A minibinder against an alphaproteobacterial globin domain

The starting design was a 63-residue minibinder that laid its second and third helices across a mostly helical face of its target, a globin domain-containing protein from Alphaproteobacteria. Every structure and every verdict on binding here was computed, not measured.

Target sequence: MPNAEIIHATFERAAEACADPAPLVYARLFALRPDFKPLFDMDTDGGVRGSMLETCFEAILGLVEGSGSQRVILSAARFSHGGYGVEGAEFDVMFASIRDVFRDLLMPDWTADEEAAWADLLGEIAAIA

Starting binder sequence: MSNKEKVQKLIRELIEEDRKKGYEIFADFYKALAKVNLDELSEKVKEEIVETLKRKLKKVRAR

Backbone model:
């Protein structure tokens, strides 16, 4: 189980550092996977990107709190991405991008305990069938 | 209306709303959620899914 207190504190500290992380997260995602950019061509006002990021945040927070509903939602999200010829590891890149942005926002104050907690979280997400 | 029926209804509404806006990636997600065996989920989990889907429906309609 990922450390809920550390994960929640990361979100609070990141929000203090940056009111809207969506541009940073999608810039990181598209730097890692330029092939994902056309999937959002219809998203001219950023509404889909914003809604997807909010869903990812809800899933993270719910997962660390033991939410069964968020595990079901994550499992469905992973399954739907398989239909695009995208492996589960590619779905996980979104969550890794969130970790990377939060880590960058919080430098130099990012701790070894935060690194471990977010690594555990990403491992739990990757293990969801 | 049971929680199972509420989830199914909300999923259909979300698919319709997202298709109207061209948000096919969300419509495909909700189709995958529709395949979940809701009978295997506790009433608490189903209630939580209902509340989540209600919030998402309100947001997509507001856009």
């Amino acid at each position: 189980m990922p450390n809920a207190e550390i994960i929640h504190a990361t979100f609070e500290r990141a929000a203090e550092a940056c009111a809207d992380p969506a541009p940073l997260v999608y810039a990181r995602l598209f730097a890692l996977r330029p092939d994902f950019k056309p999937l959002f061509d219809m998203d001219t006002d950023g509404g889909v990107r914003g809604s997807m990021l909010e869903t990812c945040f809800e899933a993270i927070l719910g997962l660390v709190e033991g939410s069964g509903s968020q595990r079901v939602i994550l499992s469905a999200a992973r399954f739907s991405h398989g239909g695009y010829g995208v492996e589960g590891a590619e779905f996980d890149v979104m969550f890794a991008s969130i970790r990377d942005v939060f880590r960058d926002l919080l430098m130099p104050d990012w701790t070894a305990d935060e690194e471990a907690a977010w690594a555990d979280l990403l491992g739990e997400i990757a293990a969801i069938a | 209306m049971s929680n199972k029926e509420k989830v199914q209804k909300l999923i259909r509404e979300l698919i319709e709303e997202d298709r109207k806006k061209g948000y096919e990636i969300f419509a495909d997600f909700y189709k995958a959620l529709a395949k979940v065996n809701l009978d295997e989920l506790s009433e608490k989990v189903k209630e939580e899914i209902v509340e989540t889907l209600k919030r998402k429906l309100k947001k997509v309609r507001a856009r």

At one end, binder Y23, I25 and F26 gathered around target V48, S51 and M52. Binder F29, A32 and L33 covered target I73, A76, A77 and S80, while the loop residues V36 and L41 met target V72. The third helix ran back past target G68, S69 and I73, then paired its K56 and K59 with target E58 and E54. Each variant was made from the best design at the time, which I call the parent.

The first change, A32→L, was a predicted downgrade to binding. The alanine, in the binder's second helix, had sat against target A76 and S80, and with leucine the binder could not be placed reliably. There may be too little room here for a larger side chain.

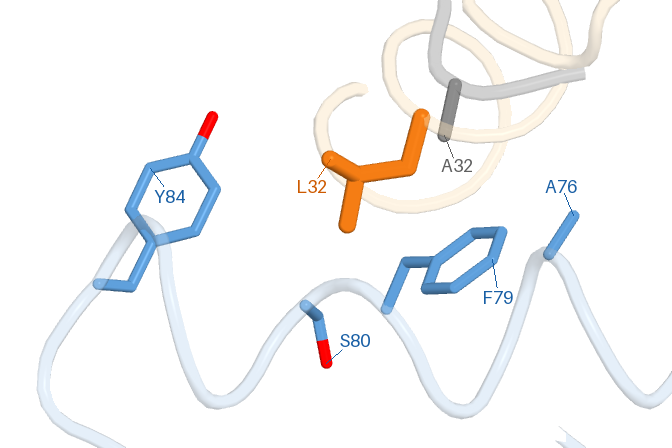
A32→L near target A76, F79, S80 and Y84, with the old side chain in gray, the new one in orange and target residues in blue. Dashes in these pictures mark polar contacts in a single prediction; a bond that most other predictions lack is treated as absent in the text.

Predicted affinity after D28→F turned out lower. This second-helix aspartate had only grazed target S80, yet the aromatic replacement left the binder's position uncertain. So faint a contact does not explain the loss.

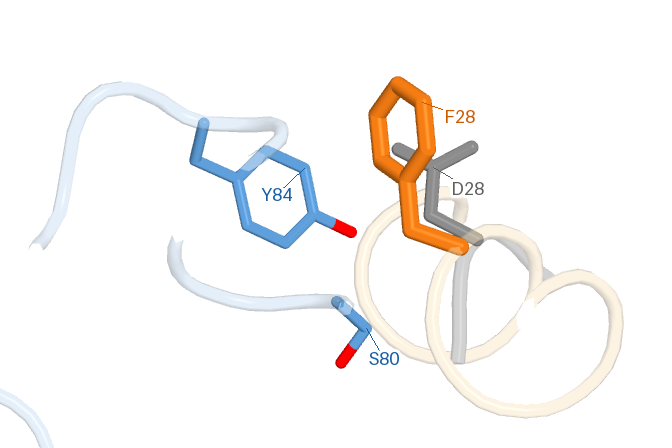
D28→F beside target S80 and Y84.

Next to the parent, the I25→M variant was predicted to bind about equally well. Isoleucine, early in the second helix, had rested on target M52, and the longer methionine reached target L39 and F40 too, while binder A32 lost touch with target A76. The wider hydrophobic reach brought no net gain, and the change was not kept.

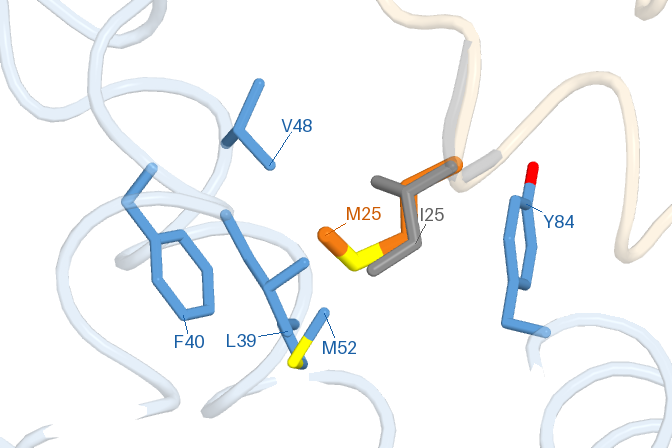
I25→M among target L39, F40, V48 and M52.

The G22→M variant bound worse in the prediction. The glycine, in the loop before the second helix, had just brushed target M42, and the variant had no dependable docking. Glycine allows backbone angles that other residues find costly, so the loop may have needed that freedom.

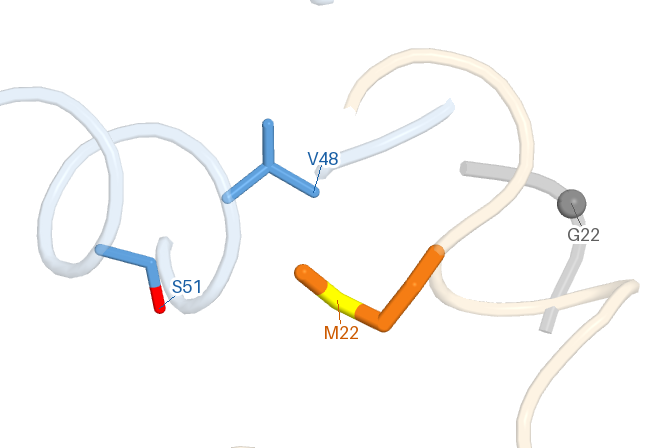
G22→M near target V48 and S51, with the variant laid onto the parent's pose.

The binder carrying T52→W was predicted to outperform the parent by a wide margin. Threonine, in the third helix, had touched target I73, and tryptophan kept that contact while adding a hydrogen bond to target E58. An indole offers a broad nonpolar face and an NH donor, which plausibly suits a spot between an isoleucine and a carboxylate. This variant became the parent.

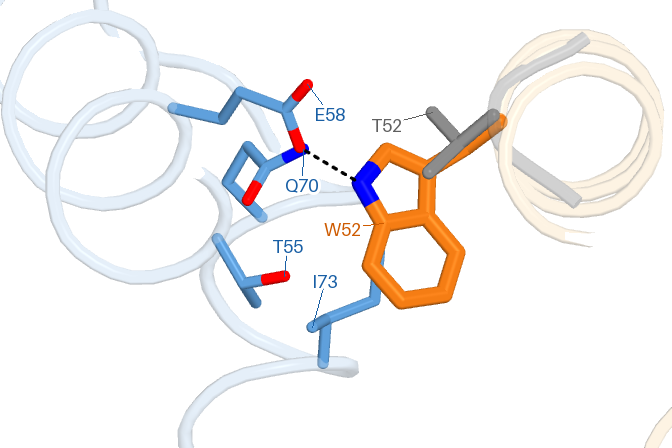
T52→W with target T55, E58, Q70 and I73.

F26→M counted as an upgrade to predicted binding and was also carried forward. In the second helix, methionine met target V48, S51 and M52, just as phenylalanine had. The differences lay elsewhere: binder Y23 gained packing and a hydrogen bond with target D45, binder I25 reached target V48, and binder R63 lost a salt bridge to target D45. The flexible chain may have let its neighbours settle more closely than the rigid ring did.

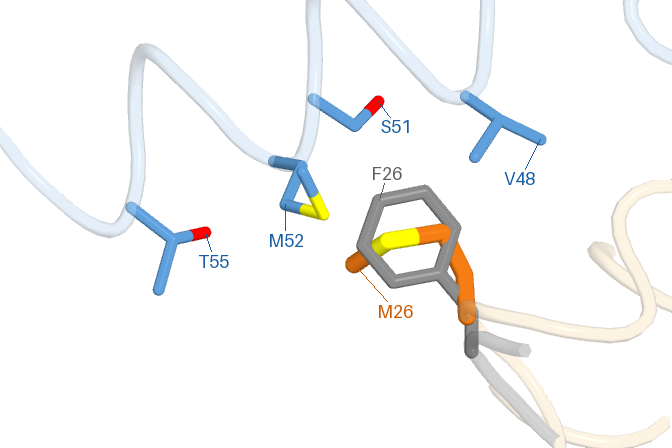
F26→M against target V48, S51, M52 and T55.

Computed affinity following W52→K came out far lower. Lysine lay along target Q70 and I73, but lacked the tryptophan's hydrogen bond to target E58 and its contact, in this parent, with target T55. Binder L33 also left target I73, and binder K56 lost a salt bridge to target E54. A positive charge near the glutamate was apparently no substitute for the ring.

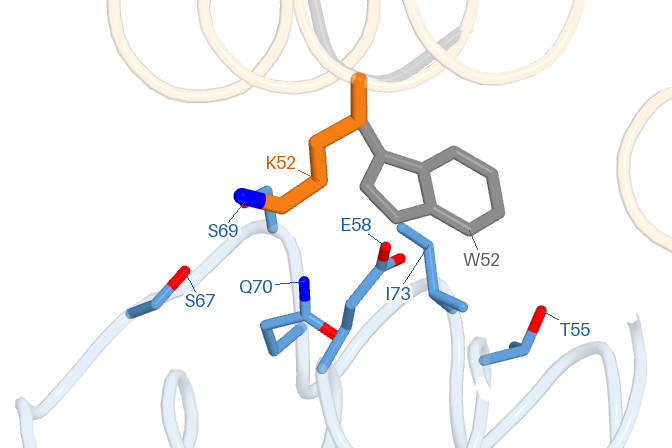
W52→K with target T55, E58, Q70 and I73.

Compared with the parent, the D28→P variant was expected to bind far worse. By now the aspartate was hydrogen-bonded to target Y84 as well as resting on it, and proline kept only the packing. Binder Y23, M26 and W52 each gave up some contact, although A32 regained target A76. Proline may have distorted the helix, but since phenylalanine also fared badly here, the aspartate itself probably mattered.

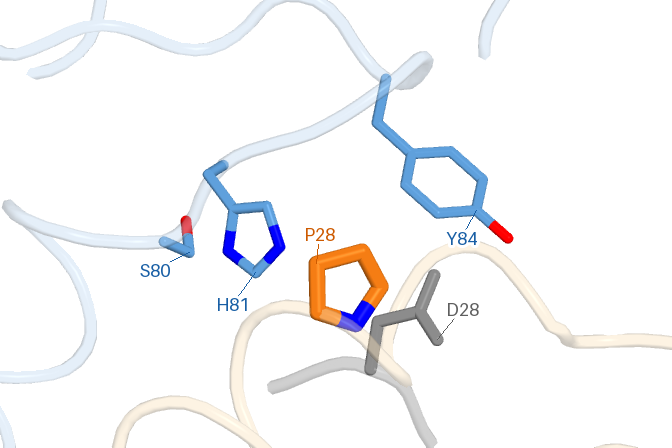
D28→P near target S80, H81 and Y84.

With E48→F, the binder fell far short of the parent in predicted binding. The third-helix glutamate had accepted a hydrogen bond from target S69, whereas phenylalanine merely leaned on target S69 and Q70. Binder L33, V45 and I49 lost their contacts with target I73, G68 and S69 respectively, suggesting that the ring both removed a polar anchor and unseated its surroundings.

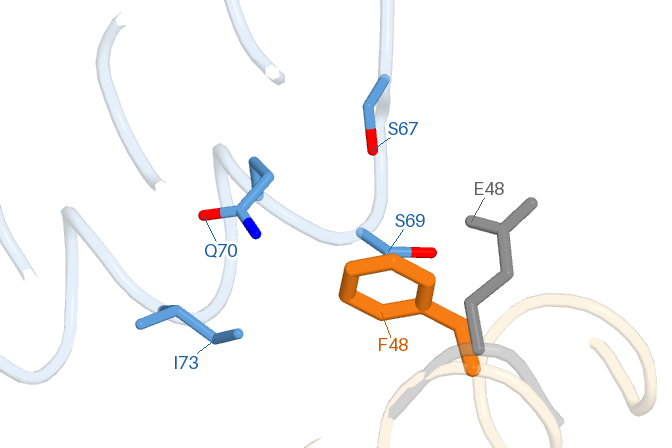
E48→F beside target S67, S69, Q70 and I73.

Y23→M amounted to a downgrade in modelled binding. The loop tyrosine had covered target D45, G47 and V48 and hydrogen-bonded to the aspartate, while methionine touched only the valine. Binder M26 and L33 lost packing too, and the returning salt bridge from binder R63 to target D45 evidently did not compensate. Both ring and hydroxyl seem useful here.

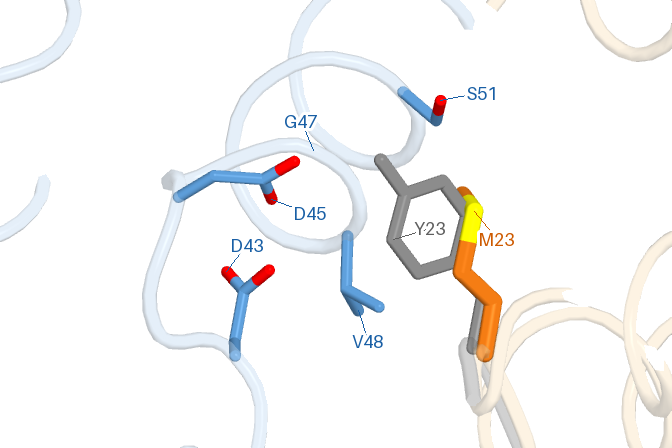
Y23→M near target D45, G47 and V48.

Predicted affinity after E24→P/I25→E/V36→I/V45→I turned out higher, and all four changes passed into the parent. Binder position 24 gave up a marginal contact with target Y84, and at the start of a helix proline is often comfortable. Binder E25 stayed on target V48 but dropped the isoleucine's contacts with target F40 and Y84. In the loop, binder I36 extended from target V72 to A76, while I45 met target G68 and S69 as valine had. Nearby, binder F29 traded target I73 for T55, and binder L33 and W52 lost some packing. No change was tested alone, so none can take the credit.

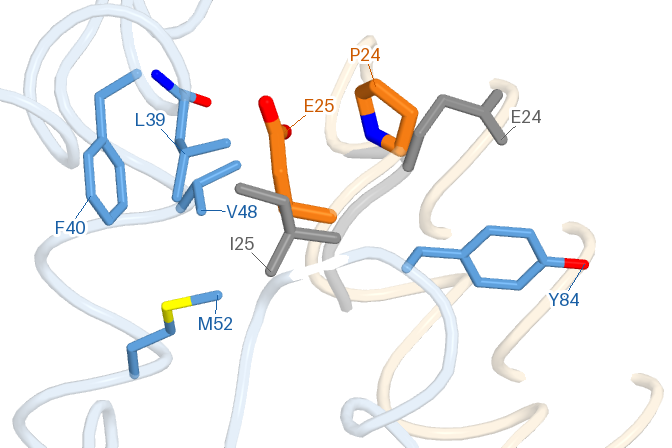
I25→E and E24→P with target L39, F40, V48, M52 and Y84.

Against this new parent, the I49→Q variant was predicted to bind far worse. The third-helix isoleucine had packed against target S69, and glutamine left no trustworthy model of the complex. A polar amide may be poorly tolerated here, either at the interface or within the binder's own fold.

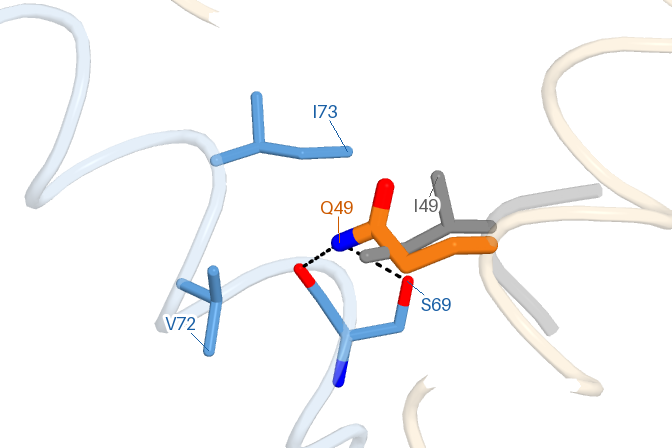
I49→Q near target S69, V72 and I73.

The K56→Q variant bound far worse by computation. From the third helix, lysine had made a hydrogen bond to target T55 and a salt bridge to target E58, and the shorter, neutral glutamine hardly reached either. Binder Y23 and F29 also lost packing on target D45 and T55 respectively. Both charge and length probably counted.

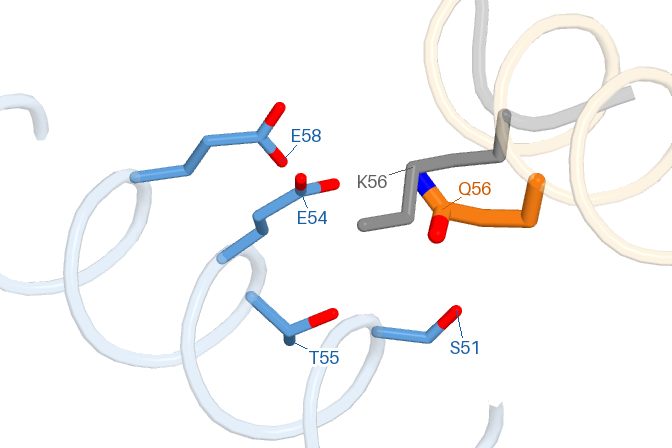
K56→Q with target E54, T55 and E58.

The binder carrying G22→Y/F29→M/L33→S/I36→K greatly underperformed the parent in predicted binding. The glycine had made no consistent contact, but binder F29 had bridged target T55, A77 and F91, L33 had met target I73, and I36 had covered target V72 and A76. The variant could not be docked with confidence. Eroding that hydrophobic patch is a likely cause, though it cannot be separated from the loss of the glycine.

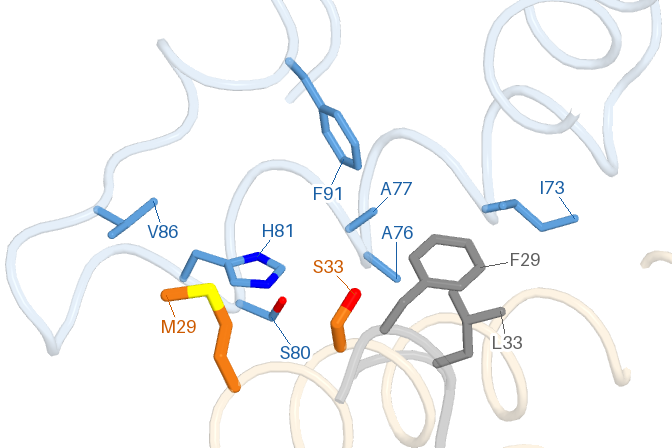
F29→M and L33→S near target I73, A76, A77 and F91, with the variant laid onto the parent's pose.

W52→S was a large downgrade to predicted binding. Serine only skimmed target E58, Q70 and I73, losing both the hydrogen bond and the packing of the tryptophan. Other contacts shifted in both directions. Taken with threonine and lysine, this suggests that a donor alone is insufficient and that the site favors the indole's bulk and geometry.

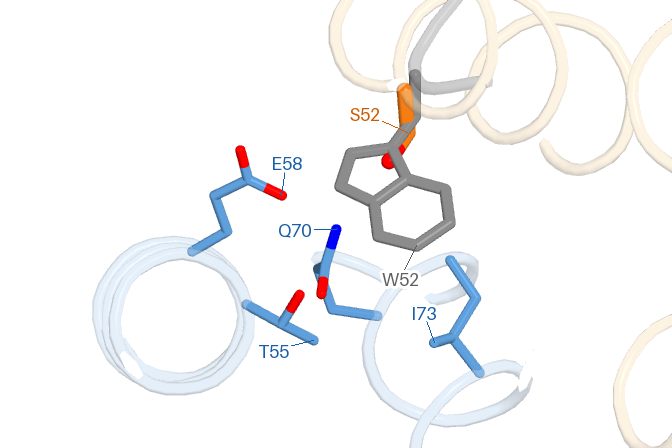
W52→S with target T55, E58, Q70 and I73.

Expected affinity following K59→I was essentially unchanged, and the parent was retained. The lysine, late in the third helix, had lain against target E54 and formed a salt bridge with it. Isoleucine made no lasting contact, while binder R63 picked up a hydrogen bond to target S51. This peripheral salt bridge may have been worth little, or the new bond may have offset its loss.

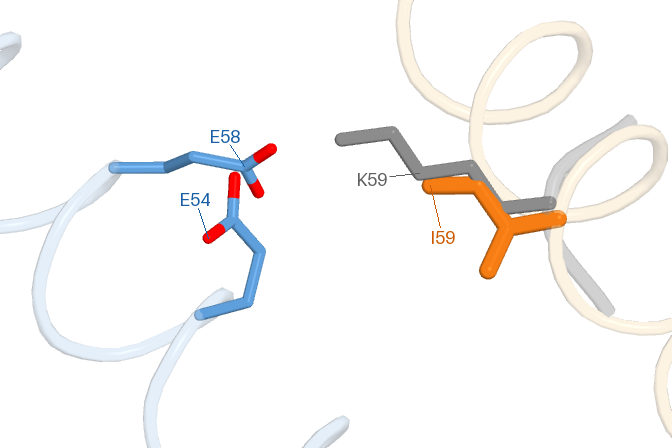
K59→I beside target E54 and E58.

Next to the parent, the Y23→E/L41→A/E48→Q/K56→R variant was predicted to bind far worse. The original residues had engaged target D45, V72, S69 and E58 respectively, among others, and their replacements gave no reliable arrangement. Glutamate might have been repelled by target D45, and alanine offers less packing than leucine, but the blame cannot be assigned to one change.

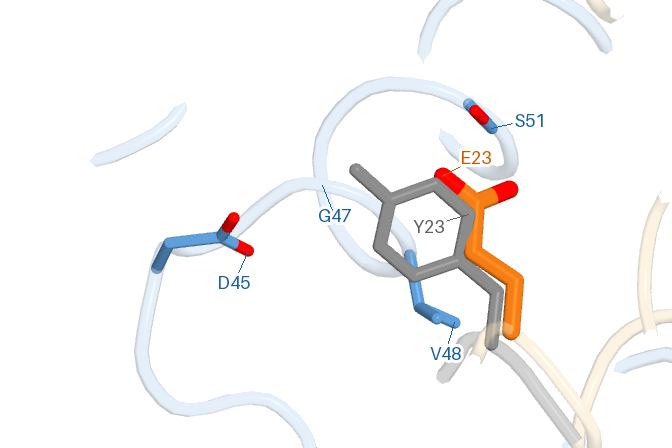
Y23→E near target D45, G47, V48 and S51.

The best design overall carried E24→P/I25→E/F26→M/V36→I/V45→I/T52→W. It was predicted to bind far better than the starting design, and its interface was modelled with confidence.

Final binder sequence: MSNKEKVQKLIRELIEEDRKKGYPEMADFYKALAKINLDELSEKIKEEIVEWLKRKLKKVRAR

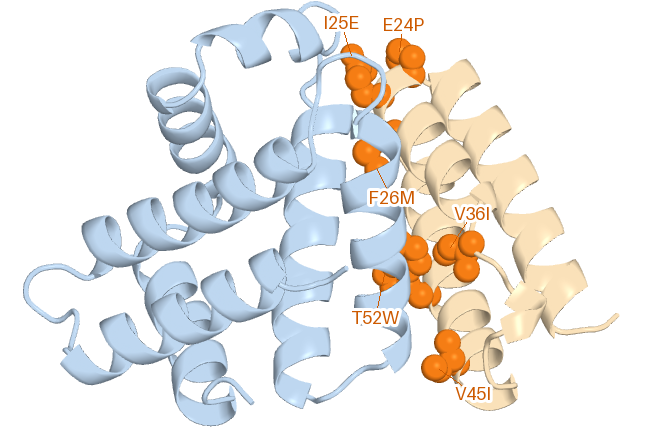
The final complex, with the target in pale blue, the binder in pale orange and the side chains that differ from the start as orange spheres.

For this target, the predictions favor hydrophobic packing combined with well-placed polar anchors. The clearest preference is for tryptophan at binder position 52, spanning target I73 and E58. They also favor lysine at 56 for target T55 and E58, glutamate at 48 for target S69, tyrosine at 23 for target D45, and methionine over phenylalanine at 26, against target V48, S51 and M52. Isoleucine is preferred to glutamine at 49. Nonpolar residues at 29, 33, 36 and 41 cover the target's V72 to A77 stretch, although the evidence for them comes only from combined changes.

Binder positions 25 and 59 appear more forgiving. The predictions argue against leucine in place of the small A32, against replacing G22 or D28 with the residues tried, and against giving up the hydrogen-bonding side chains at 23, 48, 52 and 56 for ones that only pack or cannot reach their partners.